The starting design is an 88-residue helical minibinder directed at a DUF2188 domain-containing protein from Enterobacterales.

Target sequence: MFNENFLPPDPDNPGWVIAWGVVKSEKWDLAGVYGNQEDANAKAEEMGDDYQVHFGSHKLGTKDFIWND

Starting binder sequence: SKLERGLAEFKRKAAEMGGLEAVKEQLISIGVSKKDSEEIVKEIAKIVKEKDEDKAISFVPFLGQKFNLKLSELKLLLEMIKTIIASQ

Predicted complex (target, then binder):
């Protein structure tokens, strides 16, 4: 789905990576996960005003993304 | 891993007292008041009744912002909700 396999692993949570996520909370959608904020910001701009960028943790192979930035 | 150990402990408690009650106990243990924990569990009950994983994913960060919860606590909460949905 995304190029997520090259993102830094979360050492305490196998199968999770640390990423900048582009998310829409109303009718949940994860548009992408990125290794830097600039790439995520560019994606959010492309997707429109309903999407937000957060720094958090993503479960590989899913649409899960959890943040508290 | 901490997440795996936390989820295993949750599963033991859920078998003993019920999944939603175990979620309430977890919220209390990480510092959410009993009153707030009861209200949160009411919302989680709606999510699990509808098996709405998408709403579970969006609800958990909302809790983190409102109650100043740690990322590790939020990941566990999501896995707990998913576990309850899967057990139905």
């Amino acid at each position: 789905m995304f190029n997520e396999n090259f993102l830094p692993p979360d050492p305490d949570n196998p199968g999770w990576v640390i990423a900048w996520g582009v998310v829409k909370s109303e009718k949940w959608d994860l548009a992408g996960v990125y290794g830097n904020q600039e790439d995520a910001n560019a994606k959010a701009e492309e997707m429109g005003d309903d999407y937000q960028v957060h720094f958090g943790s993503h479960k590989l192979g899913t649409k899960d993304f959890i943040w508290n930035d | 891993s901490k997440l795996e150990r936390g989820l295993a402990e949750f599963k033991r408690k859920a078998a003993e007292m019920g999944g939603l009650e175990a979620v309430k106990e977890q919220l209390i243990s990480i510092g959410v008041s009993k009153k707030d924990s009861e209200e949160i569990v009411k919302e989680i009950a709606k999510i699990v009744k509808e098996k709405d994983e998408d709403k579970a994913i969006s609800f958990v960060p909302f809790l983190g912002q409102k109650f100043n919860l740690k990322l590790s606590e939020l990941k566990l909460l999501l896995e707990m909700i998913k576990t309850i949905i899967a057990s139905q």

All structures and binding effects described here are computed, and however reasonable they look, none has been measured.

The binder meets the target mainly through helices 4 and 5. Its V60, P61, L71, L74 and L78 gather around I66, in a loop near the target's C-terminus, while its D54 and I57 rest against target W28. Salt bridges link binder D54 to target K63, binder K75 to target D10, binder E79 to target K59 and binder K82 to target D64. At the binder's N-terminus, S1 touches target P14, and L3 lies against target N13 and W16.

Each design is made by editing the template, the best design so far, which at first is the starting sequence. Edits always refer to binder residues.

## Design 1: S1H and L74Y

With S1H and L74Y, the modelled interaction becomes much weaker. In the template, S1 touches target P14, and L74 on helix 5 sits against target I66. The edited binder cannot be placed reliably, so its contacts are unknown. Tyrosine may be too bulky for the space that leucine fills, but this design cannot separate the two edits.

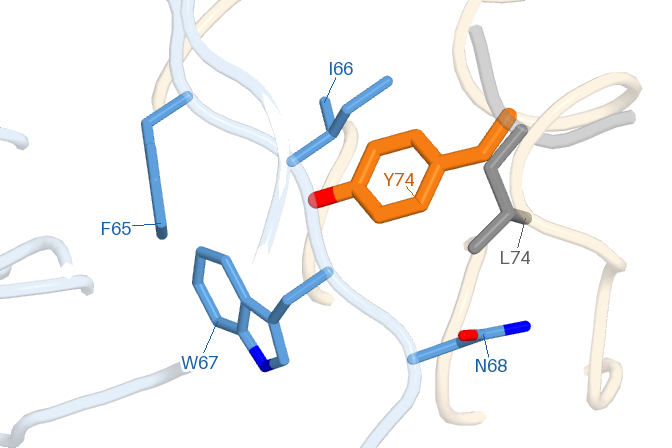
L74Y beside target F65, I66, W67 and N68, with the old side chain in gray, the new one in orange and target residues in blue. Only one of the repeated predictions is pictured each time, with dashes for its possible hydrogen bonds; the description keeps to bonds found in a majority of the models.

## Design 2: L3Y and L69Q

Pairing L3Y with L69Q greatly weakens the modelled interaction. On helix 1, L3 lies against target N13 and W16, whereas tyrosine only grazes these residues and the neighboring D12 and P14. Binder position 69, in the loop before helix 5, keeps its hydrogen bond to target N68, which it makes through its backbone. Looser packing at position 3 is a possible cause, although the glutamine may carry a cost of its own.

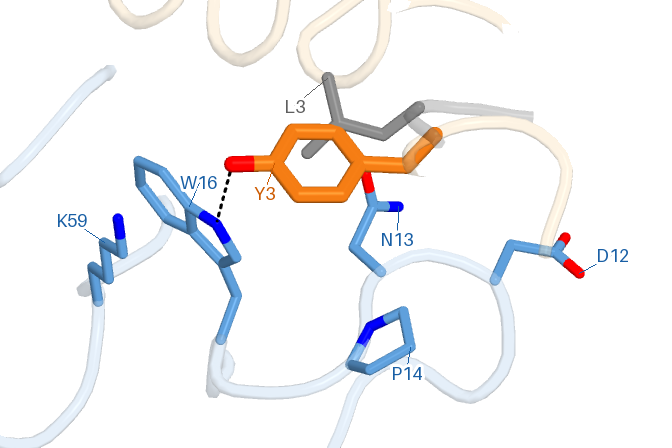
L3Y with target D12, N13, P14, W16 and K59.

## Design 3: L74H

L74H alone makes the modelled interaction much weaker. Histidine retains leucine's contact with target I66, reaches target N68 and forms a hydrogen bond to the backbone of target W67. Elsewhere, binder L71 gains contact with target N68, and binder K75 stops packing against target S57. Added contacts need not mean a better fit. A reasonable inference is that a flat, polar ring is a poor substitute for leucine against the hydrocarbon side chain of I66, and that the hydrogen bond does not repay the loss.

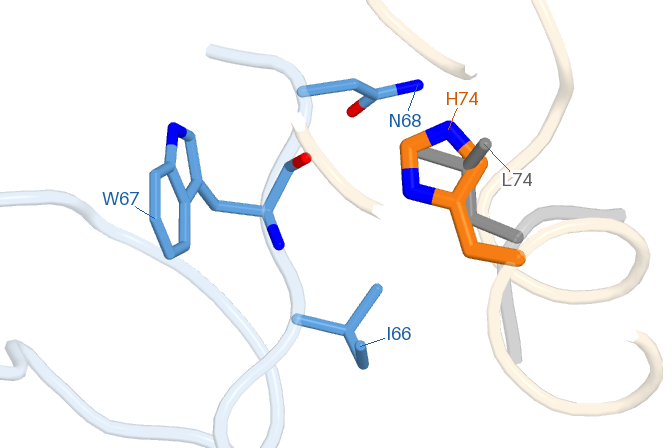
L74H with target I66, W67 and N68.

## Design 4: L69H

The edit L69H gives a weaker modelled interaction. The binder's backbone hydrogen bond to target N68 survives, as it does with glutamine. Binder L71 picks up contact with target N68, while binder K75 loses its packing on target S57. These shifts do not clearly explain the result; perhaps leucine supports the binder's loop better than a polar side chain does. The starting design remains the template.

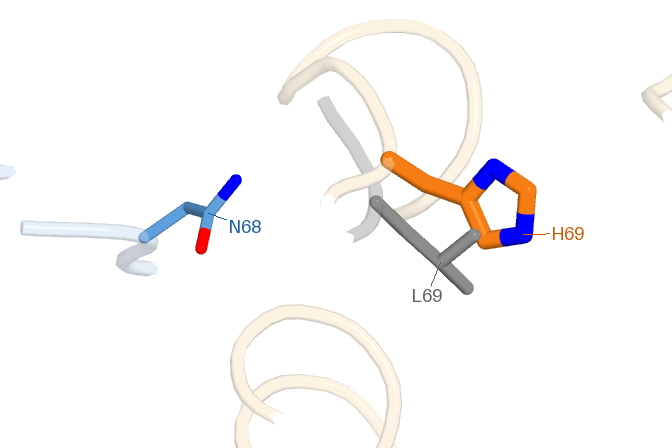
L69H next to target N68.

## Design 5: F62K

With F62K, the modelled interaction gets stronger. The phenylalanine on helix 4 has no consistent contact with the target, but lysine forms a salt bridge with E26 in a target loop. Its long, flexible side chain can carry a positive charge out to an acidic group, which probably explains the gain: a position that offers the target little acquires a partner. F62K is carried forward in the new template.

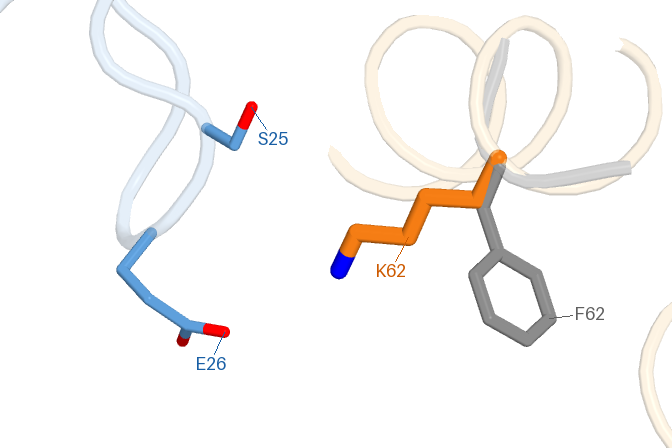
F62K with target S25 and E26.

## Design 6: D54T

D54T leaves the modelled interaction much weaker than that of the new template. Aspartate on helix 4 rests against target W28, which threonine hardly reaches. Binder Q65 also loses contact with target W67, and binder K82 comes near the similarly charged target K59. Threonine removes a negative charge and branches close to the backbone, a shape that helices tend to disfavor. Either change could disturb the seating of helix 4.

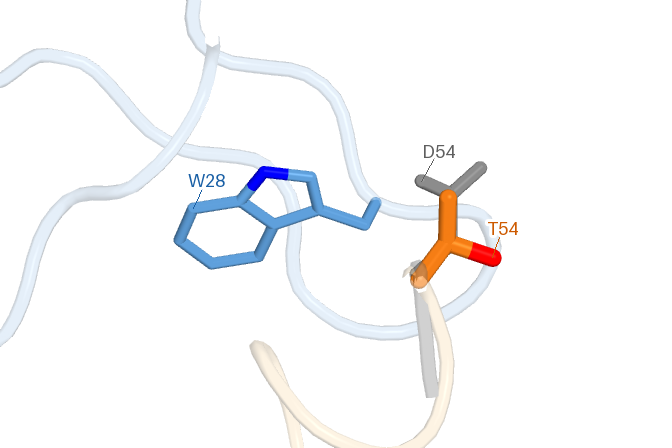
D54T beside target W28.

## Design 7: L3F and Q65N

Together, L3F and Q65N weaken the modelled interaction. Phenylalanine keeps leucine's contact with target N13 but loses target W16. On helix 4, Q65 lies against target W67, whereas the shorter asparagine merely brushes target D69. The salt bridge from binder K62 to target E26 disappears too, as does the contact of binder S1 with target P14. Both edited positions give up packing on a tryptophan, so either could be responsible.

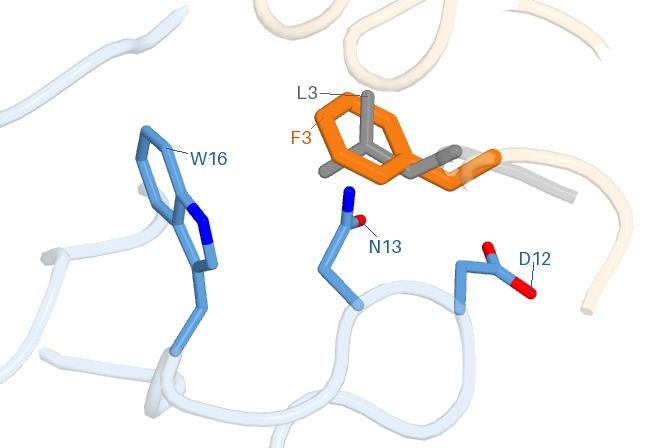
L3F with target D12, N13 and W16.

## Design 8: I57M

After I57M, the modelled interaction is weaker. Like isoleucine, methionine at this helix 4 position touches target W28 and D64, and it also extends to target F65. Further along the helix, however, binder P61 loses target I66 and binder Q65 loses target W67. The longer, more flexible side chain may gain its reach at the expense of its neighbors' fit.

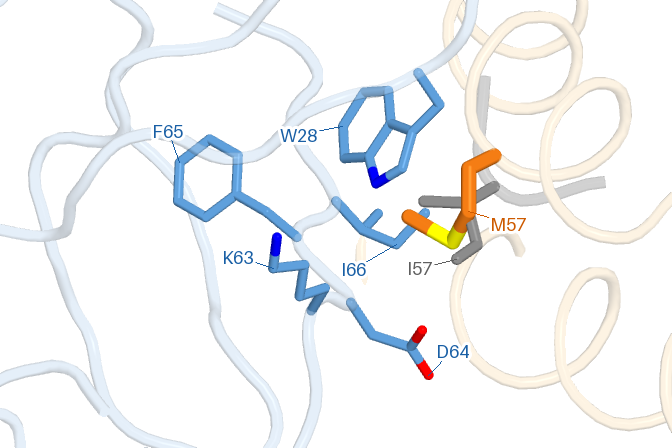
I57M among target W28, K63, D64, F65 and I66.

## Design 9: L71G and L74Y

Combining L71G with L74Y weakens the modelled interaction sharply. In the template, L71 on helix 5 contacts target S57, I66, W67 and N68, and L74 adds to the packing on I66. No dependable arrangement emerges for the edited complex. Glycine removes a side chain and tends to loosen a helix, but L74Y also appears in design 1, so the loss cannot be assigned to glycine.

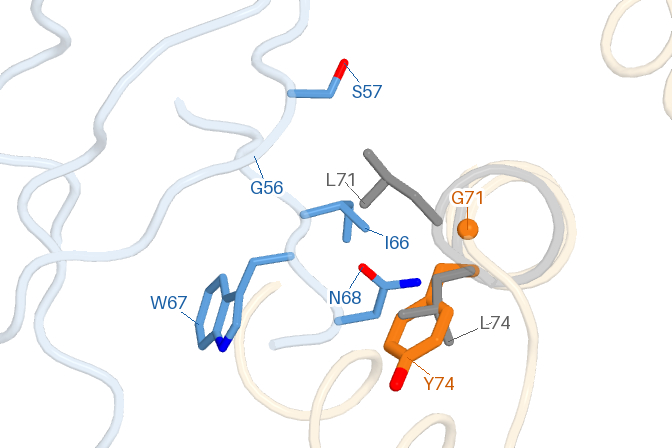
L71G and L74Y with target G56, S57, I66, W67 and N68.

## Design 10: P61R and K82T

P61R and K82T yield a far weaker modelled interaction. Before the edits, P61 on helix 4 sits against target I66 and W67, and K82 on helix 5 pairs with target D64. Afterward, the binder's position is too uncertain for contacts to be read. Arginine may crowd the site of the compact proline, and threonine cannot form the salt bridge; either or both could matter.

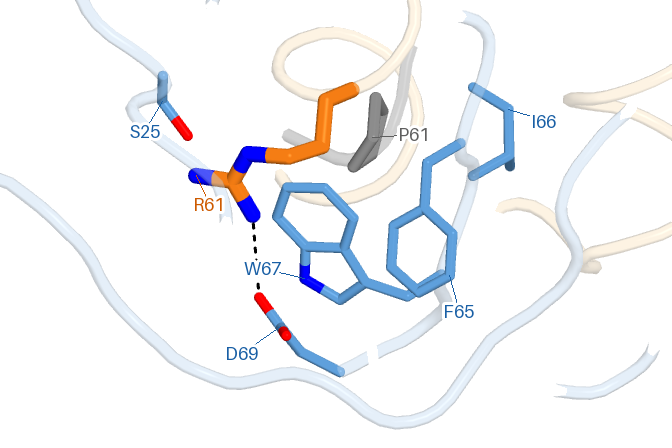
P61R with target S25, F65, I66, W67 and D69.

## Design 11: S1A and L74F

When S1A accompanies L74F, the modelled interaction is much weaker. The original residues touch target P14 and I66, respectively, and the edited binder finds no reliable placement. Phenylalanine is hydrophobic, which suggests that polarity alone does not account for the results at position 74. Every ring tried there accompanies a large loss, consistent with a need for leucine's shape, although only histidine is tested alone.

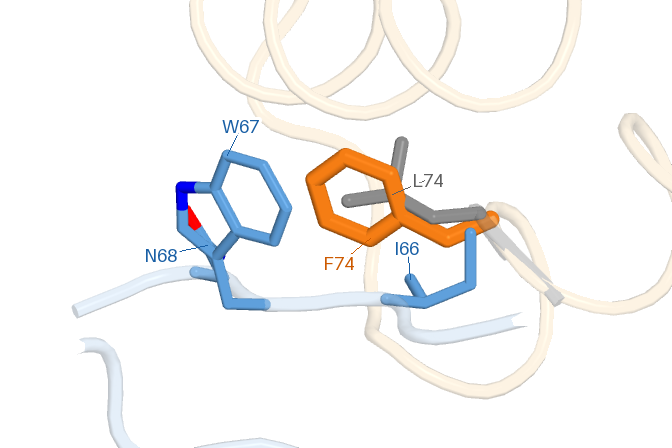
L74F with target I66, W67 and N68.

## Design 12: D54V

D54V greatly weakens the modelled interaction. Aspartate's packing on target W28 dwindles to a glancing contact, and binder S58 and Q65 lose their packing on target S25 and W67, respectively. Valine resembles threonine in shape but has a methyl group in place of the hydroxyl. Their similar outcomes point to something they share, such as the branching or the absence of negative charge.

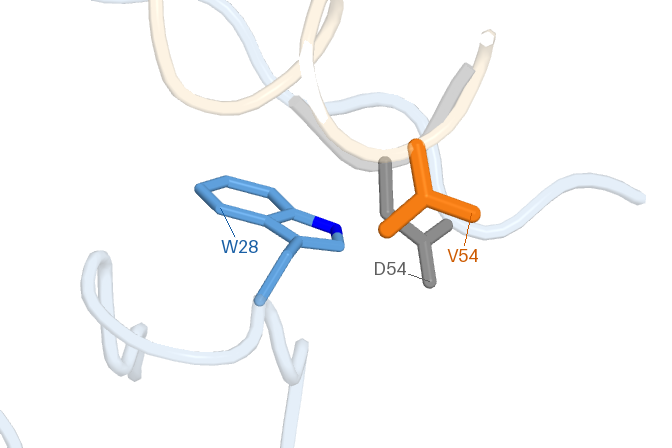
D54V beside target W28.

## Design 13: L3S and E79W

With L3S and E79W, the modelled interaction gets much weaker. Neither new residue keeps a stable contact with the target. The packing of binder L3 on target N13 and W16 is gone, along with the salt bridge from E79 on helix 5 to target K59. Binder K62 also parts from target E26. Removing E79 should ease repulsion from nearby target D64, but any such relief appears to be outweighed by the combined losses.

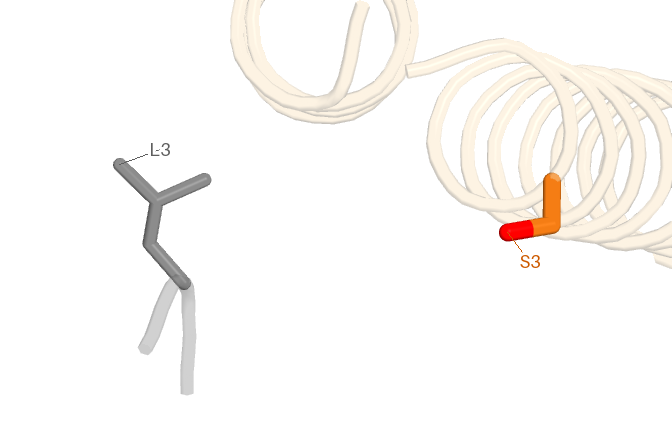
L3S, with the old binder overlaid on the new pose and no target residue near enough to draw.

## Design 14: K75N

The single edit K75N produces a much weaker modelled interaction. Lysine on helix 5 forms a salt bridge with target D10 and lies against target W16, S57 and I66. Asparagine touches only target N13 and W16. Lysine seems to do two jobs here, pairing its charged tip while packing its hydrocarbon stem, and a short, neutral amide cannot reproduce that combination.

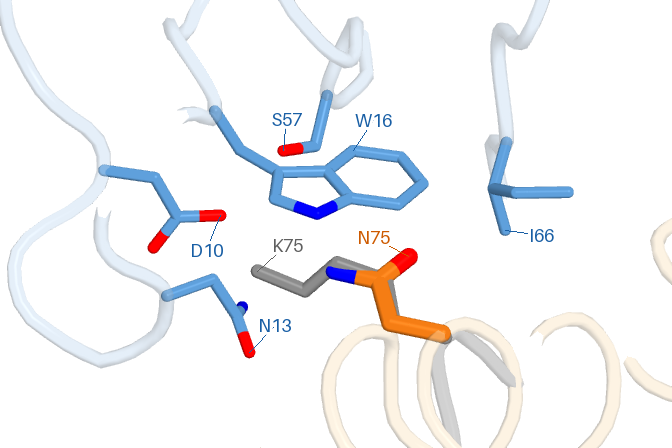
K75N with target D10, N13, W16, S57 and I66.

## Design 15: P61N and L71T

P61N and L71T together make the modelled interaction much stronger. Asparagine preserves proline's packing on target I66 and W67 and adds hydrogen bonds to the backbone of target F65 and W67. Threonine keeps only target I66 from leucine's broader set of contacts. Binder S58 now forms a hydrogen bond to the backbone of target S25, and binder K75 forms one to target S57, while binder V60 and Q65 lose their packing.

An amide can both donate and accept hydrogen bonds, which suits an exposed stretch of backbone in a way that proline cannot. The smaller threonine might also let the helices settle differently, and neither edit is tested alone. Both join F62K in the template.

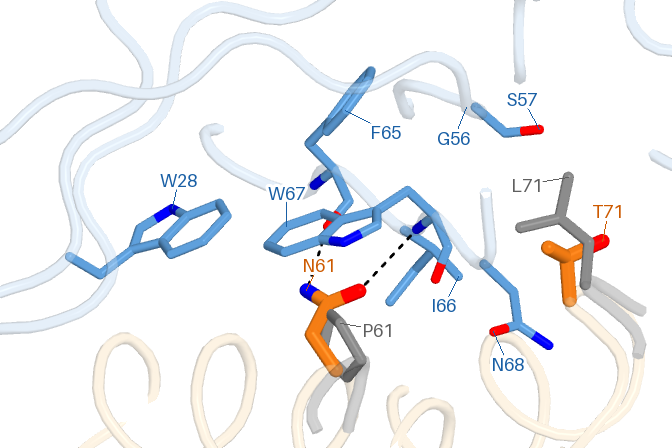
P61N and L71T with target W28, S57, F65, I66, W67 and N68.

## Design 16: G64H

Adding G64H makes the modelled interaction weaker. Glycine on helix 4 scarcely meets target N68, whereas histidine forms a hydrogen bond to it and packs against both it and target W67. In exchange, binder L69 loses its backbone hydrogen bond to target N68, and binder L3 loses target W16. The new side chain may displace contacts worth more than those it adds, and the edit is not kept.

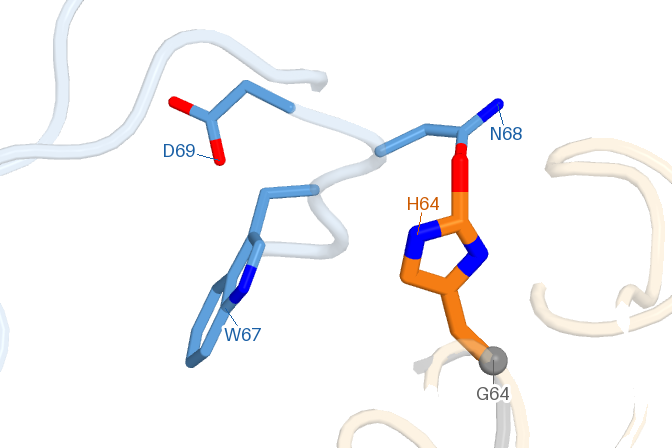
G64H with target W67, N68 and D69.

## The final design and what the target favors

The best design overall is design 15, which carries P61N, F62K and L71T. Its modelled interaction is much stronger than that of the starting design, and its interface is predicted with confidence.

Final binder sequence: SKLERGLAEFKRKAAEMGGLEAVKEQLISIGVSKKDSEEIVKEIAKIVKEKDEDKAISFVNKLGQKFNLKTSELKLLLEMIKTIIASQ

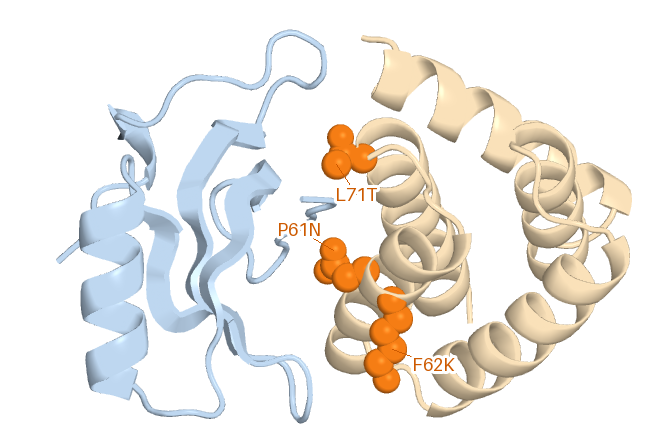
The final complex, with the target in pale blue, the binder in pale orange and the side chains changed by P61N, F62K and L71T as orange spheres.

The predictions favor a binder that packs closely around target I66 while offering hydrogen bonds to the backbone on either side of it. Asparagine at binder position 61 and threonine at 71 are favored as a pair, alongside leucine at 74. Against target W28, the preferred binder residues are aspartate at 54 and isoleucine at 57.

Around this center, the predictions favor complementary charges with enough reach: lysine at 62 for target E26 and lysine at 75 for target D10. Binder E79 and K82, which pair with target K59 and D64, also appear worth keeping, as does L3 against target N13 and W16, though the evidence for these comes only from combined edits.

The changes to avoid, by these predictions, are rings at binder position 74, threonine or valine at 54, methionine at 57, a short neutral side chain at 75, and histidine at 64 or 69. Extra bulk is disfavored at 57, 64 and 74 even when it adds contacts, so each new contact has to be weighed against the packing and hydrogen bonds it may displace.